# Reshaping a minibinder for a DUF1264 protein

The target is a DUF1264 domain-containing protein from leotiomyceta.

Target sequence: MADPDYKPFKSIHEFLTAVHIYADEAKQGVTRYVEATHYCAHVLEHWLIRWELEDLRQCLIYDSHEQDAKLIGVEYMVSKEIYDSFEPEEQKLWHSHEFEVKSGMLILPKPAGYTDEEWETAELHAMEEIIHLYGKTWHFWQVDAGHEYPLGHPVLMGSAINADQLDLSEAMAKRNALFGVDHENKAKARKGLQSHQIHPNANSWWHDK

Starting binder: MSDKEFLRSLGLDEVAEKPEAAKKLMKIYYDFLVGNATEEDVDEAIEYYKDRDKEIAEGLKKIKEYLRKRFKGQ

Backbone model:
Amino acid sequence: MADPDYKPFKSIHEFLTAVHIYADEAKQGVTRYVEATHYCAHVLEHWLIRWELEDLRQCLIYDSHEQDAKLIGVEYMVSKEIYDSFEPEEQKLWHSHEFEVKSGMLILPKPAGYTDEEWETAELHAMEEIIHLYGKTWHFWQVDAGHEYPLGHPVLMGSAINADQLDLSEAMAKRNALFGVDHENKAKARKGLQSHQIHPNANSWWHDK
Amino acid sequence: MSDKEFLRSLGLDEVAEKPEAAKKLMKIYYDFLVGNATEEDVDEAIEYYKDRDKEIAEGLKKIKEYLRKRFKGQ
């Protein structure tokens, strides 16, 4: 059997779970959310050696981590330097990751062969980097709304940016059970992560009129 | 185990006391653990620092040796 060269997929190295909300519904109060499984790769060359301040990641988003999961969207994540270079109207399409990291909503599920302590330390390092990235997320298939097919226009997605916007206990219950984690324990572990000023144009659907 | 304790366990006592050098070494270690860096990336970093910062290059070699032992047979 031929072994097709799936090179772009082989560059995927990051498996992360998140919760997305519909950006255009944010001001009405969040009544629904989407569990979003991300498979990400770095786009720029290895930055450890050549580039320490810039990051650009690309993610395929699925509705689960199962073999038969549906591809529902994409996300690009960029470092502050890249984000700051964008025109203001482009900046308004992007969201921050500080709350998702600090609250424990965002995790990298532990792979086989790691101890819990080993992985928690490594995951914390990854979160120290992700907390500073801005993301732009488009969903193309609203499986969560019962759509049988990927109909309609792309839909801009965002995330909660504070605790008043989403009931974390309810939203995290399934994810916590599935991966054997506790978002509150993740939040405790991440308490000391350094924050920085979030650009005023980010998360525009929460604070624009 | 703290980053300093880890580096000392590898015989990197002097670099463990240098915050910028220690940060570089620990970054590639953790990046490898979470899948952000490959063994090829570590090799490339060793080659890059070989003539630019010998202490970093040697530290990376020790980290590579540790990682190979840790994940041998997996």

Every structure and binding outcome here is a computer prediction rather than a measurement.

## The binder's helices and tail

Problem: Is changing binder lysine 27 to isoleucine and phenylalanine 71 to isoleucine an upgrade?

Solution: No, it is a large predicted downgrade. In the parent sequence, the best design so far, Lys27 forms a salt bridge with target Glu129, and Phe71 rests against target Tyr114. Isoleucine offers neither charge nor ring, and the variant cannot be placed reliably.

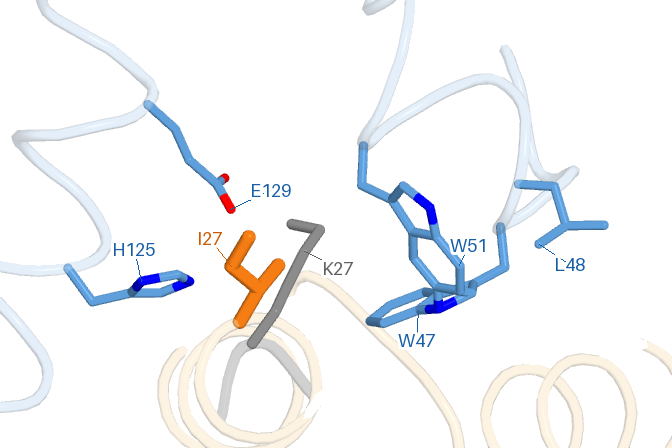
Lysine 27 (gray) to isoleucine (orange), with target residues in blue, including Trp51 and Glu129. Each close-up shows one of several predicted models, with close polar atoms joined by dashes; only those that persist from model to model count as bonds in the text.

Problem: Is changing leucine 33 to isoleucine and arginine 70 to glutamate bad news for binding?

Solution: Yes, predicted binding suffers badly. Binder Leu33 touches target Tyr114 and Ala122, while Arg70 pairs with target Glu118 and hydrogen-bonds to the Gly113 backbone. Glutamate could repel Glu118, but there is no dependable structure to check.

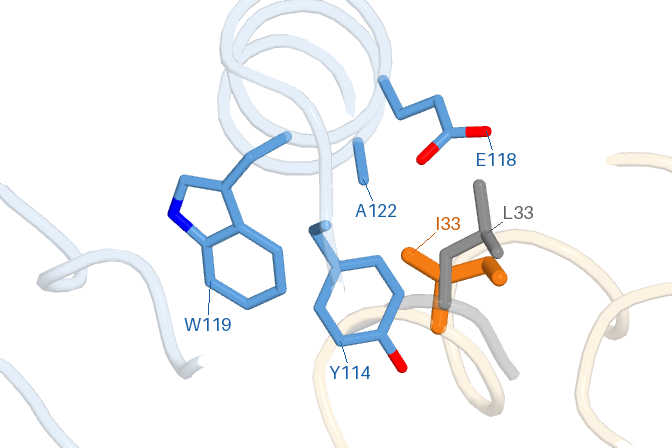
Leucine 33 to isoleucine, near target Tyr114 and Ala122.

Problem: True or false: changing lysine 27 to asparagine and arginine 70 to leucine weakens predicted binding.

Solution: True, by a wide margin. Neutral side chains cannot keep the salt bridges to target Glu129 and Glu118, which may explain why no convincing complex emerges.

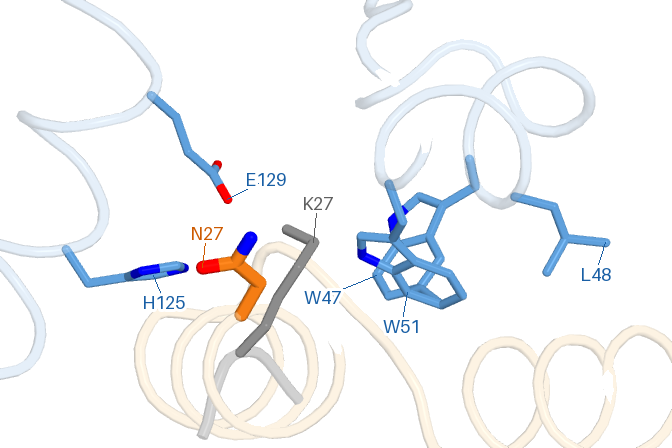
Lysine 27 to asparagine, near target Trp51, His125 and Glu129.

Problem: How does binding shift, if at all, on changing glycine 73 to asparagine?

Solution: The prediction stays about level. Neither residue makes lasting contact with the target from the binder's tail, and the starting design remains the parent sequence.

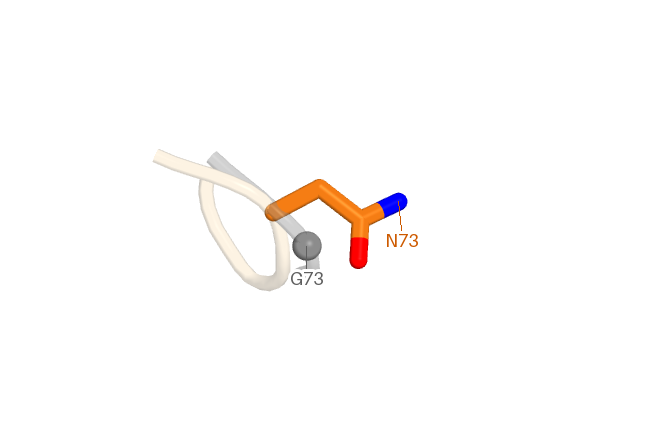
Glycine 73 to asparagine, with no target residue close enough to draw.

## Around the binder's central loop

Problem: Is changing asparagine 36 to histidine and phenylalanine 71 to isoleucine tolerated without loss of affinity?

Solution: No, predicted affinity falls. The parent's Asn36 hydrogen-bonds to target His13, and its Phe71 meets target Tyr114. The variant's placement is uncertain, and this trial cannot separate the changes.

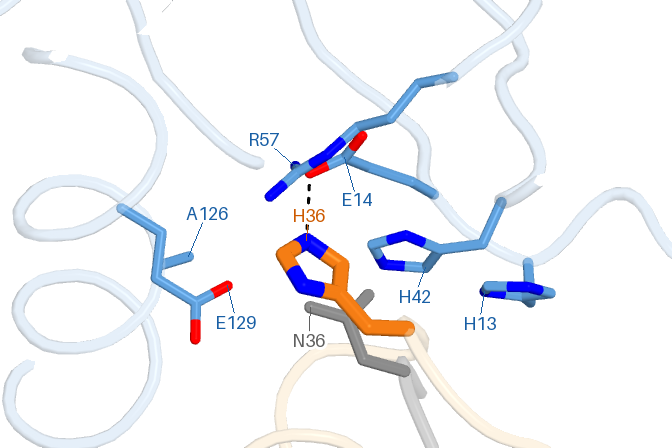
Asparagine 36 to histidine, near target His13, Glu14 and His42.

Problem: Does the variant changing isoleucine 28 to valine outperform the parent sequence?

Solution: Yes, it is predicted to bind better and becomes the parent. Ile28 has no stable partner, whereas the smaller Val28 nestles against target Trp47. Binder Met1 and Asn36 gain hydrogen bonds to target Glu117 and Glu129, respectively, though Asn36 loses its packing against His13. Trimming a carbon may let the binder reseat itself.

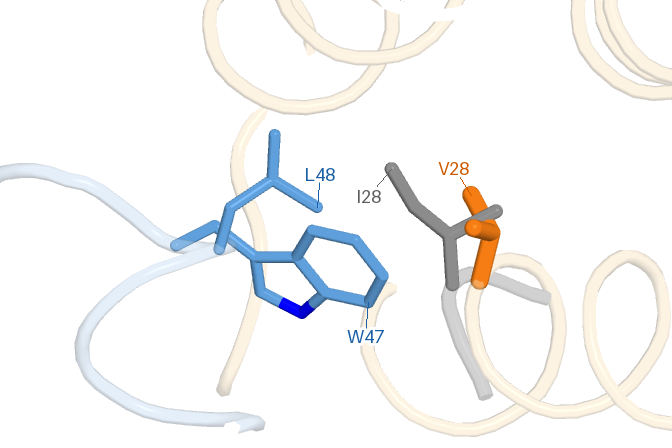
Isoleucine 28 to valine, beside target Trp47 and Leu48.

Problem: Is changing asparagine 36 to histidine alone an upgrade?

Solution: No, it is a predicted downgrade. Asn36 hydrogen-bonds to target His13, His42 and Glu129, and through the backbone to Arg50. Histidine trades these for a backbone bond to His13 and packing against His13 and Glu14. Binder Val28 also leaves target Trp47, and new contacts from binder Lys23 and Lys27 apparently fail to compensate.

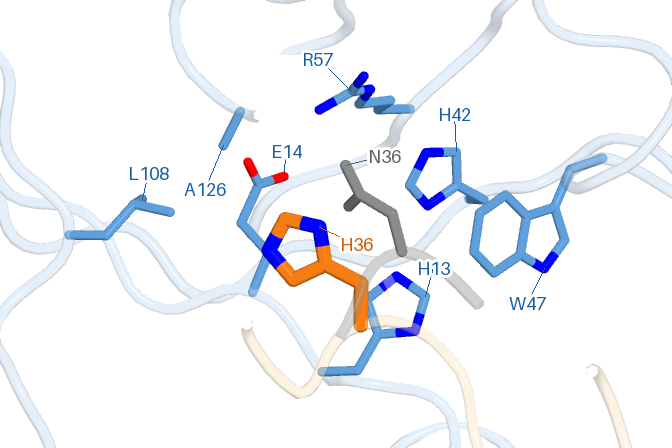
Asparagine 36 to histidine, among target His13, Glu14, His42 and Trp47.

## The target's Tyr114 loop and Glu129

Problem: Is changing arginine 70 to alanine and phenylalanine 71 to leucine bad news for binding?

Solution: Yes, modelled binding suffers greatly. Alanine cannot reproduce arginine's bonds to target Gly113 and Glu118, and leucine lacks the ring that meets Tyr114. No trustworthy arrangement emerges, perhaps because this patch anchors the binder.

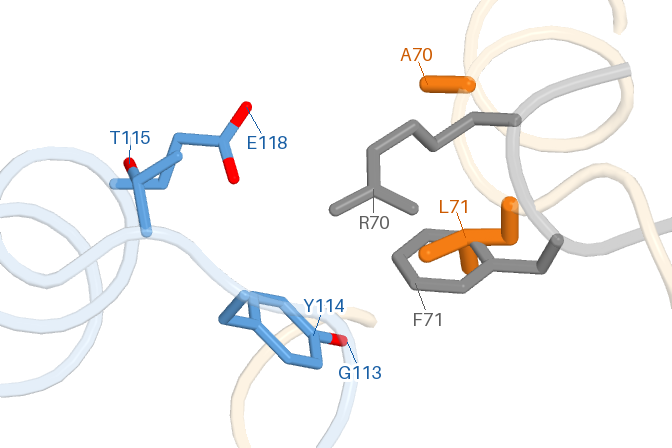
Arginine 70 to alanine and phenylalanine 71 to leucine, near target Gly113, Tyr114 and Glu118.

Problem: True or false: with Val28 in place, changing lysine 27 to isoleucine and phenylalanine 71 to isoleucine weakens predicted binding.

Solution: True, and severely. Here binder Lys27 lies along target Trp47, Trp51 and His125 while pairing with Glu129, using both its long stem and its charged tip. With that lysine and the Phe71 ring replaced, the binder again has no clear placement.

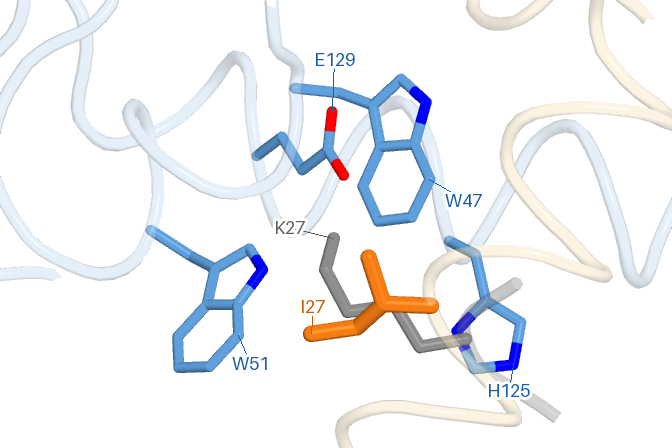
Lysine 27 to isoleucine, near target Trp47, Trp51, His125 and Glu129.

## The target's histidines and tryptophans

Problem: How does binding shift on changing valine 34 to isoleucine and asparagine 36 to aspartate?

Solution: Predicted binding hardly moves, so the parent stays. Binder Ile34 keeps target Trp119 and Ala122 and trades Ala126 for Leu108. Asp36 still bonds to target His13 and His42, but loses Glu129 and brings negative charge near Glu14. Gains and losses may cancel.

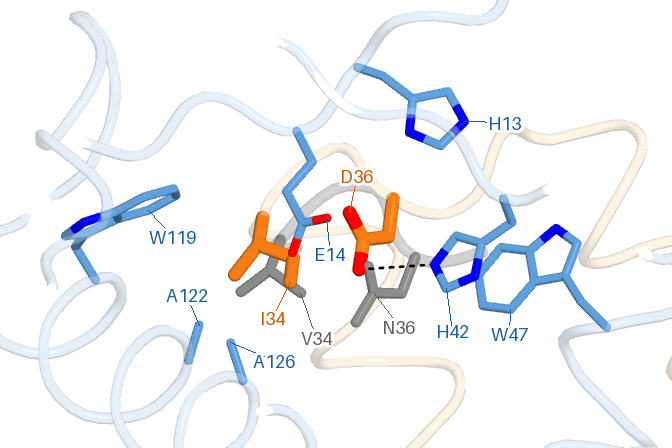
Valine 34 to isoleucine and asparagine 36 to aspartate, near target Glu14, His42, Trp119 and Ala122.

Problem: Is changing tyrosine 30 to lysine and alanine 37 to phenylalanine tolerated without loss of affinity?

Solution: Yes, predicted affinity even improves, and both changes carry forward. Lys30 keeps tyrosine's packing against target Thr121 and His125, but not Ala122. Phe37, like alanine, touches target Trp47, possibly covering more of its ring. Binder Tyr48 also reaches Trp47, while Val28 moves to target Trp51. Neither change can be credited alone.

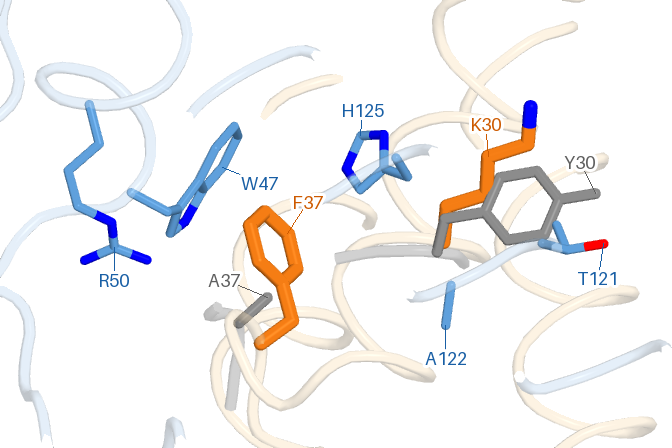
Tyrosine 30 to lysine and alanine 37 to phenylalanine, near target Trp47, Thr121 and His125.

Problem: Does the variant changing aspartate 31 to methionine outperform the parent sequence?

Solution: No, it is predicted to underperform badly. Binder Asp31 sits near the like charge of target Glu129, but also hydrogen-bonds to target His125. Methionine leaves the complex unsettled, suggesting that the short polar side chain is worth any repulsion.

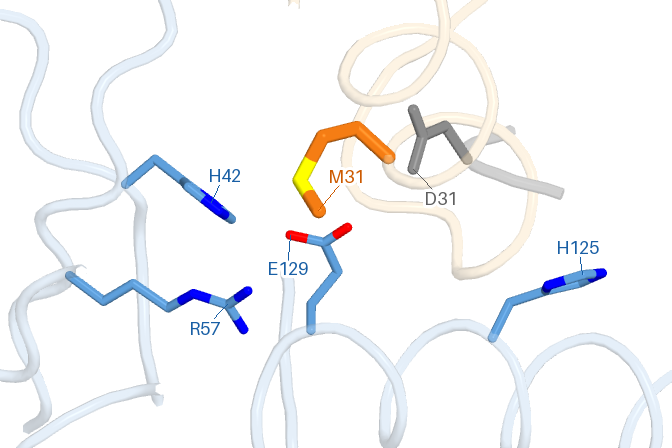
Aspartate 31 to methionine, near target Arg57, His125 and Glu129.

Problem: With Lys30 and Phe37 in place, is changing asparagine 36 to histidine an upgrade?

Solution: Yes, it is a predicted upgrade, and it is kept. Asparagine's bonds to target His42, Glu129 and Arg50 give way to a hydrogen bond with Glu14, with packing against His13 and His42. That bond is absent when this change hurts the earlier parent, so the new neighbours may position the ring more favorably.

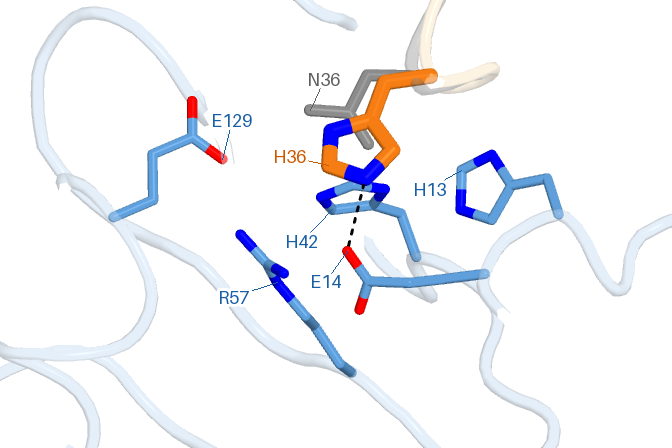
Asparagine 36 to histidine, beside target His13, Glu14, His42 and Glu129.

## The aromatic contacts

Problem: Is changing phenylalanine 71 to leucine alone bad news for binding?

Solution: Yes, predicted binding drops sharply. Leu71 fails to hold target Tyr114, binder Leu33 stops packing there too, and Met1 loses its bond to target Glu117. Leucine is also hydrophobic, so the ring's shape and reach probably matter.

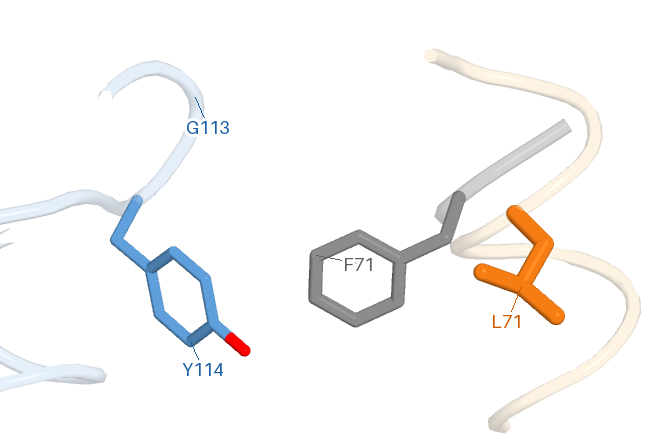
Phenylalanine 71 to leucine, beside target Gly113 and Tyr114.

Problem: True or false: changing alanine 22 to leucine and phenylalanine 37 to isoleucine weakens predicted binding.

Solution: False; it improves, and both changes are kept. Binder position 22 has no persistent target contact either way. Phe37 lies against target Trp47 and Trp51, whereas Ile37 only grazes Trp47 and Arg50. The contacts do not explain this gain.

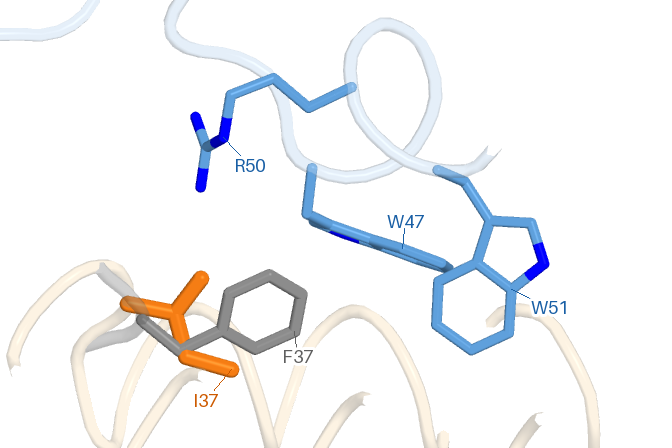
Phenylalanine 37 to isoleucine, near target Trp47, Arg50 and Trp51.

## The whole interface

The best design carries Leu22, Val28, Lys30, His36 and Ile37, and is predicted to bind far better than the start.

Final binder: MSDKEFLRSLGLDEVAEKPEALKKLMKVYKDFLVGHITEEDVDEAIEYYKDRDKEIAEGLKKIKEYLRKRFKGQ

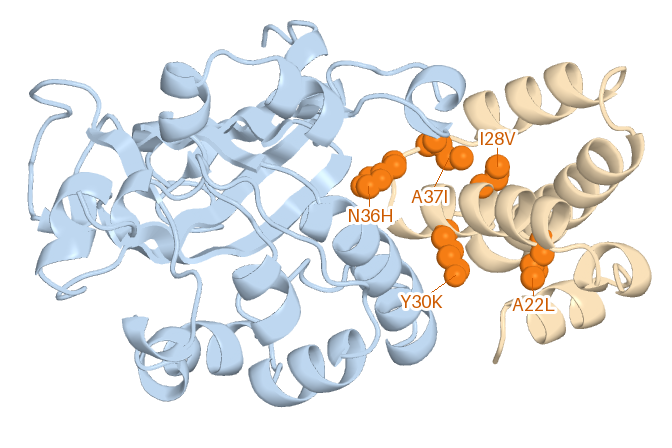
The final complex, with the target pale blue, the binder pale orange and changed side chains as orange spheres.

The predictions most clearly favor an aromatic ring at binder position 71, against target Tyr114, and a short hydrogen-bonding side chain at 31, facing target His125. They also favor keeping positive Lys27 and Arg70 opposite target Glu129 and Glu118, and Leu33 beside target Ala122, although those positions are changed only in pairs.

Valine suits position 28, by the target's tryptophans, where binder Tyr48 also packs. Position 34 appears to accept valine or isoleucine. At 36, the better polar residue depends on its neighbours, with histidine favored when it reaches target Glu14.

The changes to avoid, by these predictions, are shrinking Phe71 to an aliphatic side chain, making Asp31 hydrophobic, and stripping the positive charges that face the target's glutamates.